# A nanobody against a streptococcal PTS subunit IIA

The binder covers a surface of loop, strand and helix on PTS system transporter subunit IIA from Streptococcus, where hydrophobic side chains lie among charged ones. All structures and binding outcomes here are a model's predictions, not measurements.

Target sequence, possibly a single domain: MKNDDVGIYLEQPLTDKKSALKFLYDNCNIKDHISHNFFLENLEKREKQGSIEIAEGVILPHFEHEALTRTKIIIIRPLESIKNWSSTISKVDLVIALLYKAGDSLNEIKMLMKMLAKDSVIESLKNEEIEIVNQIIRSKLCK

Starting nanobody: QVQLVESGGGLVQPGRSLRLSCAASGYTISGAIMAWYRQAPGKQRELVASIDFYGVTIYADSVKGRFTISRDNGKNTVYLQMNSLKPEDTAVYYCNVKGSGYWGQGTQVTVSS

Modelled complex:
Amino acid sequence: MKNDDVGIYLEQPLTDKKSALKFLYDNCNIKDHISHNFFLENLEKREKQGSIEIAEGVILPHFEHEALTRTKIIIIRPLESIKNWSSTISKVDLVIALLYKAGDSLNEIKMLMKMLAKDSVIESLKNEEIEIVNQIIRSKLCK
Amino acid sequence: QVQLVESGGGLVQPGRSLRLSCAASGYTISGAIMAWYRQAPGKQRELVASIDFYGVTIYADSVKGRFTISRDNGKNTVYLQMNSLKPEDTAVYYCNVKGSGYWGQGTQVTVSS
């Protein structure tokens, strides 16, 4: 996938779920095709179907739609942990959002999921500086 | 209320096979990352295999090529096919929704001649 299909936003001053999801919506270039309310409702419906938490304090919201122009991966690390995301997720340190255009190849998403299965990768994404986070993510996904 | 119930464990001879099942209730697994962990006496719990909602599988090196994780979303069930079992595979096997506090009670697998 191209460099512009991956967004990395660290140290963001986002304090709650609403502000984090608004930031995600504003930064994935979908406003022309997908309304803010539809986006939120879709993510909430998905969250009710099963946990989006993939590691302690790490969530993977995913949005799938044919109206997306391209598959995108958006990484957001808030400045401070977001508390009480849901009844089952008490804190969020890292958001890894998948915006999957229906019909696209799953190869890059599958590669990302293999990376995230490693605890050392999760720890680096939570704690390392932007240069290292870029290296981890873009070196595998943006070739 | 969420329950994960493992079954299919037992005592088997080396080289034989077992199939573990994990039936979920009160929780829909289709959107989740499901995993099998194991814990031998005196050892830390270790990841054996995981399967995500896109079907991407991860295996511990010690089981790669011998074990296969699969899911049946229609039955809300995850499986672990364990072939060519070895004495070092002896452990309690646990089903887990990865990243959550939802764990099964475990099923004992004992591989002994």

Numbering runs sequentially along each chain, with no antibody scheme. Each trial edits the running best, initially the starting nanobody, and is compared with it.

## Contacts of the three CDR loops

Trial 1. Does G99Q, in CDR3, tend to improve or spoil binding?

Result: It is predicted to spoil it. The binder's Gly99 only grazes the target's Glu53, Ile54 and Ala55. With glutamine, no reliable pose emerges. A side chain may be hard to accommodate in the loop as it stands.

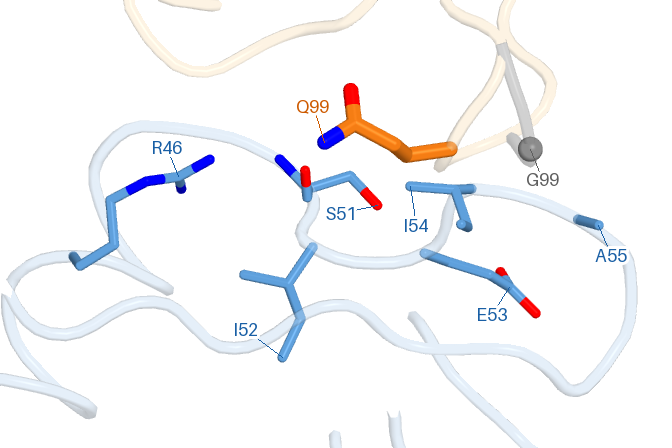
G99Q overlaid on the earlier pose near target Glu53, Ile54 and Ala55, with the old side chain gray, the new one orange and target residues blue. Here and below, any dashes link polar atoms that lie close in one sampled model; the text counts only contacts that most of the models share.

Trial 2. What do F53Y and Y54I, together in CDR2, do to affinity?

Result: They reduce predicted affinity. The binder's Phe53 rests on target His62, and its Tyr54 on target Leu106 and Ile109. The variant cannot be placed with confidence. Either the added hydroxyl or the branched isoleucine might fit poorly.

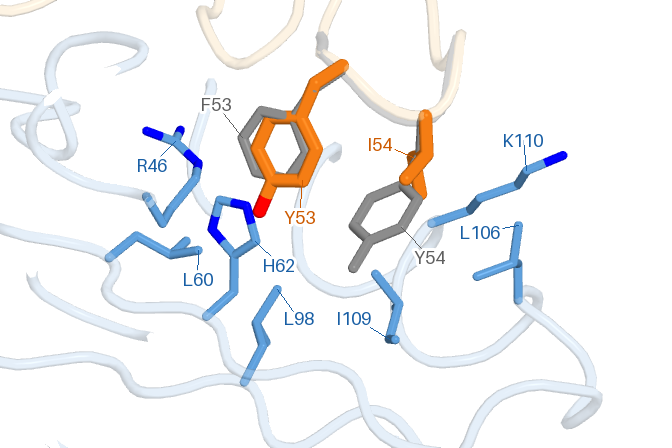
F53Y and Y54I overlaid on the earlier pose near target His62, Leu106 and Ile109.

Trial 3. In which direction does Y54P push binding?

Result: Downward, in the model. Proline removes the ring that covers target Leu106 and Ile109, and the pose becomes uncertain. Its short reach and constrained backbone may both matter.

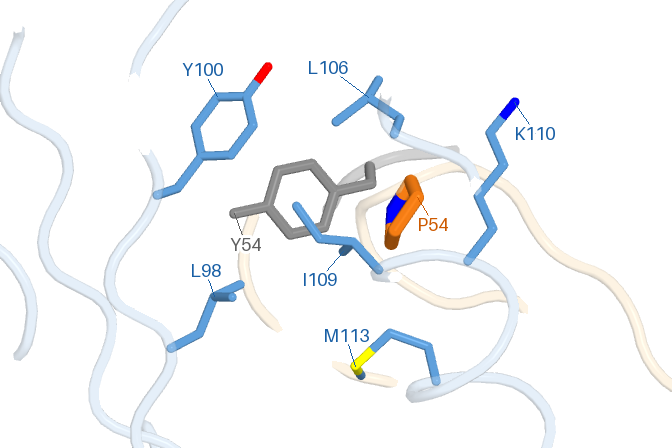
Y54P near target Tyr100, Leu106 and Ile109.

Trial 4. Is binding impaired by Y27I in CDR1 with K98Y in CDR3?

Result: Yes, predicted binding is impaired. The binder's Tyr27 lies against target Gly50 and hydrogen-bonds to the backbone of Ser51, while its Lys98 brushes target Glu53, Ile54 and Ala117. Isoleucine cannot make that side-chain bond, but without a dependable pose neither edit can be singled out.

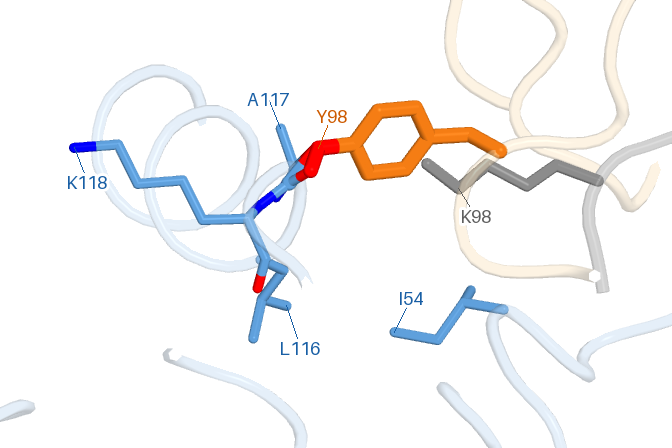
K98Y near target Ile54, Leu116 and Ala117.

## Between the target's loop and helices

Trial 5. Does K98R tend to improve or spoil binding?

Result: It is expected to improve it. Where lysine hardly touches, the binder's Arg98 packs against target Ile54 and hydrogen-bonds to the backbones of Ile54 and Leu116. Its broad guanidinium group probably bridges backbone oxygens that lysine cannot span.

In CDR2, Tyr54 gains contact with target Tyr100 and Ile58 with target Met113, while Val56 leaves target Lys114. K98R joins the running best.

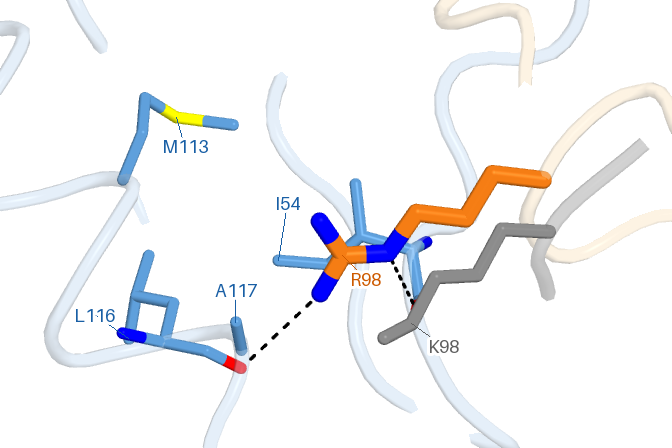
K98R near target Ile54, Leu116 and Ala117.

Trial 6. What does V56I, in CDR2, do to affinity?

Result: It raises predicted affinity. The binder's Val56 touches target Leu106 and Lys110, whereas isoleucine touches Ile109 and Lys110. The binder's Phe53 also gains contact with target Leu98. The extra carbon plausibly fills this hydrophobic patch better, and V56I is kept.

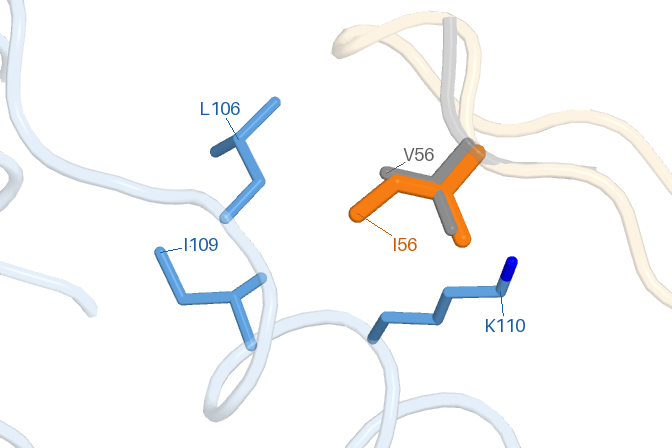
V56I near target Leu106, Ile109 and Lys110.

Trial 7. In which direction does G99Q push binding with Arg98 and Ile56 in place?

Result: Sharply downward, by prediction. The binder's Gly99 still skims target Glu53, Ile54 and Ala55, and glutamine again leaves the pose unresolved. The retained edits do not seem to make room for it.

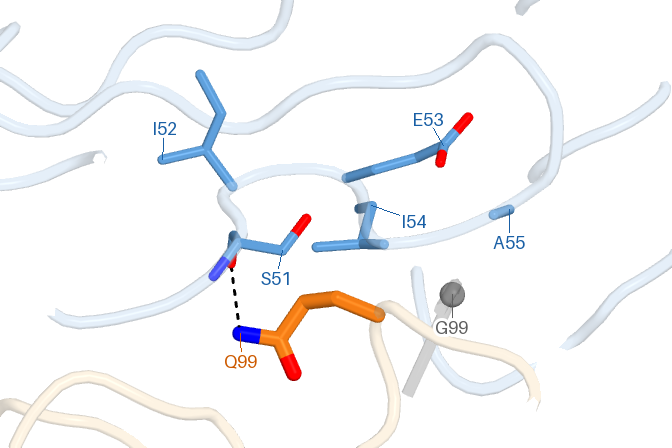
G99Q near target Glu53, Ile54 and Ala55.

## CDR2 across strand and helix

Trial 8. Is binding impaired by F53M?

Result: Yes, modelled binding is impaired. The binder's Phe53 nestles against target Leu60, His62 and Leu98, but methionine merely grazes Arg46. The binder's Tyr54 picks up target Leu98, while its Gly31 loses a backbone hydrogen bond with target Gln49. A flat ring appears to fill this site better than a flexible chain.

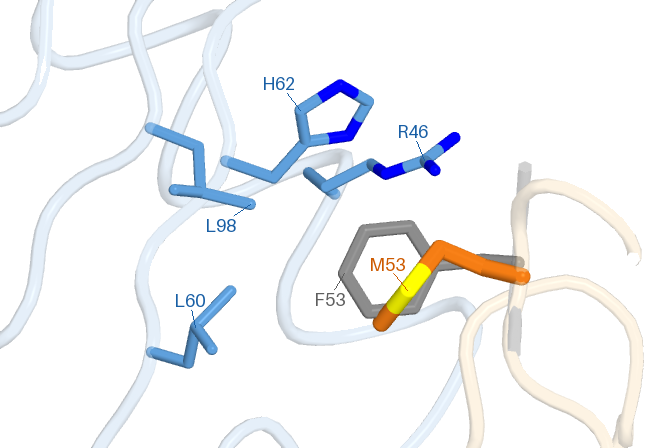
F53M near target Arg46, Leu60, His62 and Leu98.

Trial 9. Does I58L, in CDR2, tend to improve or spoil binding?

Result: It seems to do neither in the prediction. The binder's Ile58 lies against target Lys114. Leucine touches both Met113 and Lys114, and the binder's Ile56 gains target Leu106. These similar side chains appear interchangeable despite the added contacts, and the running best keeps Ile58.

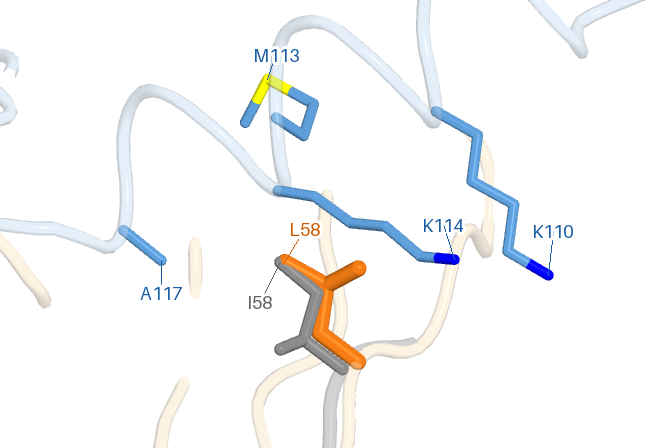
I58L near target Met113 and Lys114.

Trial 10. What do Y54N and G99R together do to affinity?

Result: They greatly reduce predicted affinity. The binder's Tyr54 covers target Tyr100, Leu106 and Ile109, while its Gly99 sits lightly by target Glu53, Ile54 and Ala55. No trustworthy pose remains. Asparagine may be too polar for its patch, or arginine too bulky for the loop.

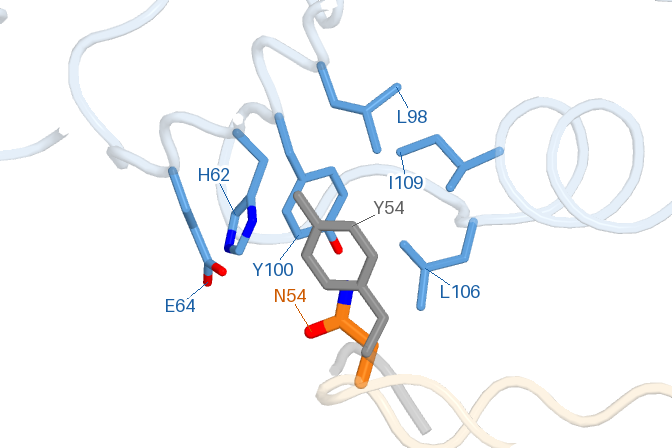
Y54N overlaid on the earlier pose near target Tyr100, Leu106 and Ile109.

## CDR3 and CDR2 beside the helices

Trial 11. In which direction does R98P push binding?

Result: Steeply downward, in the model. Proline cannot reproduce the hydrogen bonds from the binder's Arg98 to the backbones of target Ile54 and Leu116, and it may distort CDR3. The variant has no convincing pose, consistent with arginine acting as an anchor.

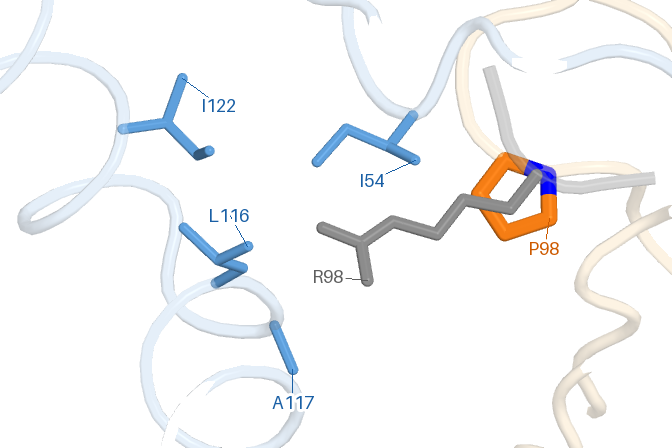
R98P near target Ile54 and Leu116.

Trial 12. Is binding impaired by I56E?

Result: Yes, severely, according to the prediction. The binder's Ile56 sits against target Ile109 and Lys110, and glutamate yields no reliable pose. A nearby lysine might seem to invite an acid, but the useful contact is probably with its hydrocarbon stem, where burying a charge is costly.

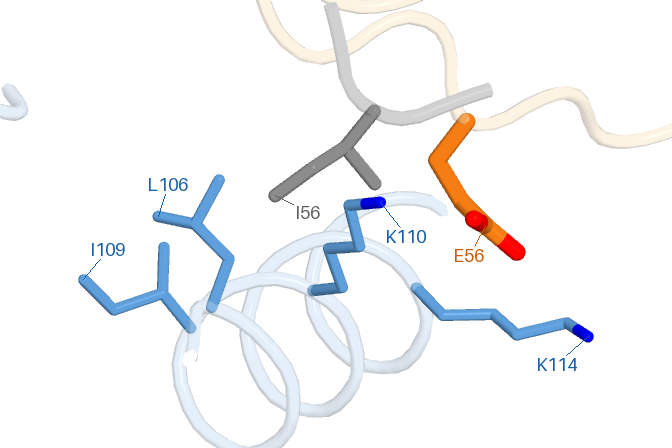
I56E near target Ile109, Lys110 and Lys114.

## The target's loop and the adjoining hydrophobic patch

Trial 13. Do Y27T and Y54L together tend to improve or spoil binding?

Result: They are predicted to improve it. The binder's Thr27 gives up tyrosine's contacts with target Gly50 and Ser51 and finds no stable partner. Its Leu54 retains target Tyr100 and Ile109, while Leu106 passes to the binder's Ile56. The binder's Lys64 also approaches the like-charged target Lys114.

These contacts do not readily explain the gain, and neither edit can be credited alone. Both enter the running best.

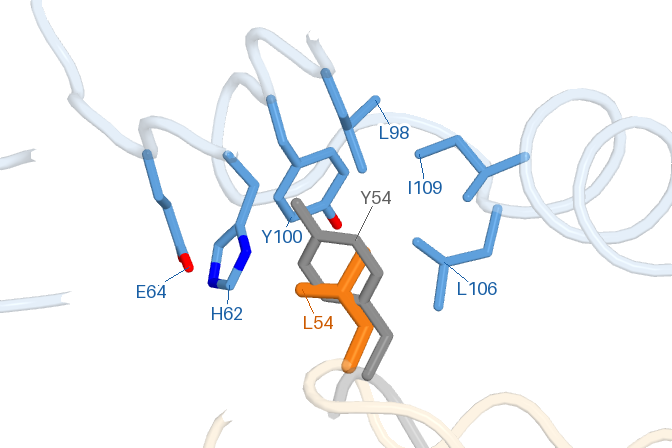
Y54L near target Tyr100, Leu106 and Ile109.

Trial 14. What does G99Q do to affinity with Thr27 and Leu54 present?

Result: It greatly reduces predicted affinity. The faint contacts of the binder's Gly99 with target Glu53, Ile54 and Ala55 again give way to an uncertain pose. Any obstacle apparently survives the edits in CDR1 and CDR2.

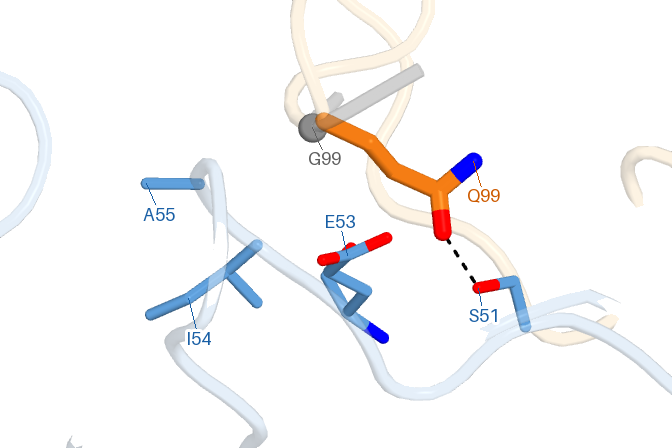
G99Q near target Glu53, Ile54 and Ala55.

Trial 15. In which direction do G99Q and S100G together push binding?

Result: Strongly upward, by prediction. The binder's Gln99 now lies against target Ser51, Ile52 and Glu53. Its Ser100 has no lasting contact, but Gly100 forms a backbone-to-backbone hydrogen bond with target Glu53.

CDR1 shifts as well. Hydrogen bonds to the backbone of target Gln49 now come from Thr27 and Thr28 instead of Ser30 and Gly31, and Gly31 bonds to target His62. The binder's Lys64 is no longer close to target Lys114.

Since G99Q alone fares worse, Gly100 may supply the flexibility that lets glutamine fit. S100G is not tried alone, so its own share is unknown. Both edits are carried forward.

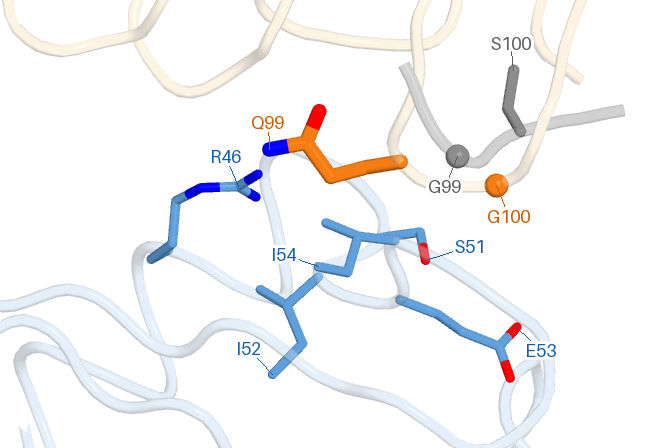
G99Q and S100G near target Ser51, Ile52 and Glu53, with the old binder overlaid on the new pose.

Trial 16. Is binding impaired by L54K with Q99Y?

Result: Yes, predicted binding is heavily impaired. The binder's Leu54 meets target Tyr100, Leu106 and Ile109, and its Gln99 meets target Ser51, Ile52 and Glu53. The variant cannot be reliably placed. Lysine may bring charge into a hydrophobic patch, or tyrosine may crowd the loop.

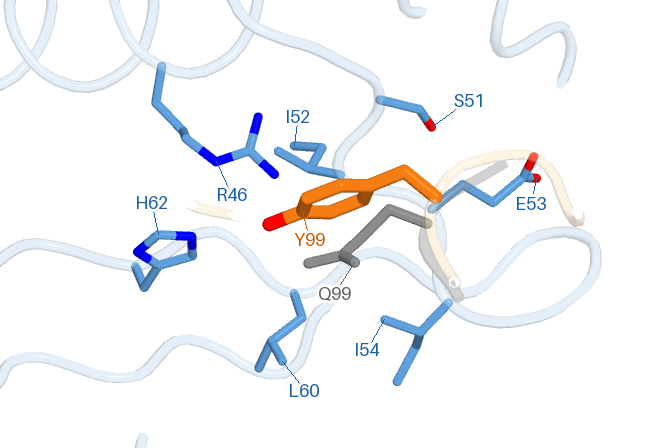
Q99Y overlaid on the earlier pose near target Ser51, Ile52 and Glu53.

## What this surface wants from a binder

The overall best comes from trial 15 and carries Y27T, Y54L, V56I, K98R, G99Q and S100G. It has a confidently modelled interface and is predicted to bind far better than the starting nanobody.

Final sequence: QVQLVESGGGLVQPGRSLRLSCAASGTTISGAIMAWYRQAPGKQRELVASIDFLGITIYADSVKGRFTISRDNGKNTVYLQMNSLKPEDTAVYYCNVRQGGYWGQGTQVTVSS

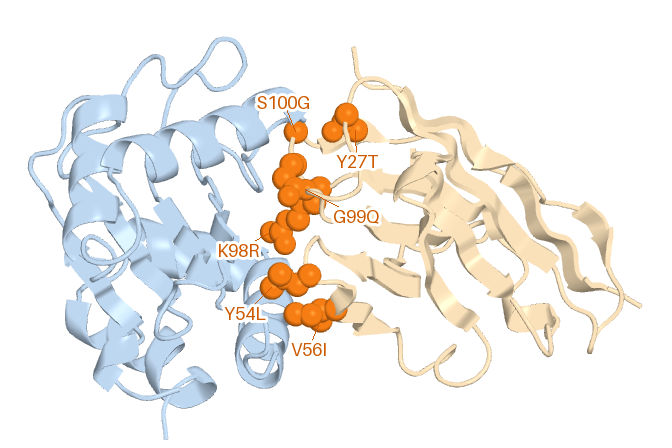
The final complex, with the target pale blue, the binder pale orange and side chains that differ from the start as orange spheres.

In CDR2, the predictions favor hydrophobic side chains. Phe53 fits against target Leu60, His62, Leu98 and Met113. Leu54 and Ile56 share target Leu106 and Ile109, with Leu54 also reaching Tyr100 and Ile56 reaching Lys110. Position 58, by target Met113 and Lys114, accepts isoleucine or leucine.

In CDR3, they favor Arg98 bridging the backbones of target Ile54 and Leu116, and Gln99 paired with Gly100 along target Ser51 to Glu53. CDR1 adds hydrogen bonds from Thr27 and Thr28 to target Gln49, and from Gly31 to target Arg46 and His62.

The predictions discourage methionine at binder position 53, proline at 54 or 98, glutamate at 56, and Gln99 while Ser100 remains. Tyrosine at 53 or 98, isoleucine at 27 or 54, asparagine or lysine at 54, and arginine or tyrosine at 99 appear only in losing pairs, so the evidence against each is weaker.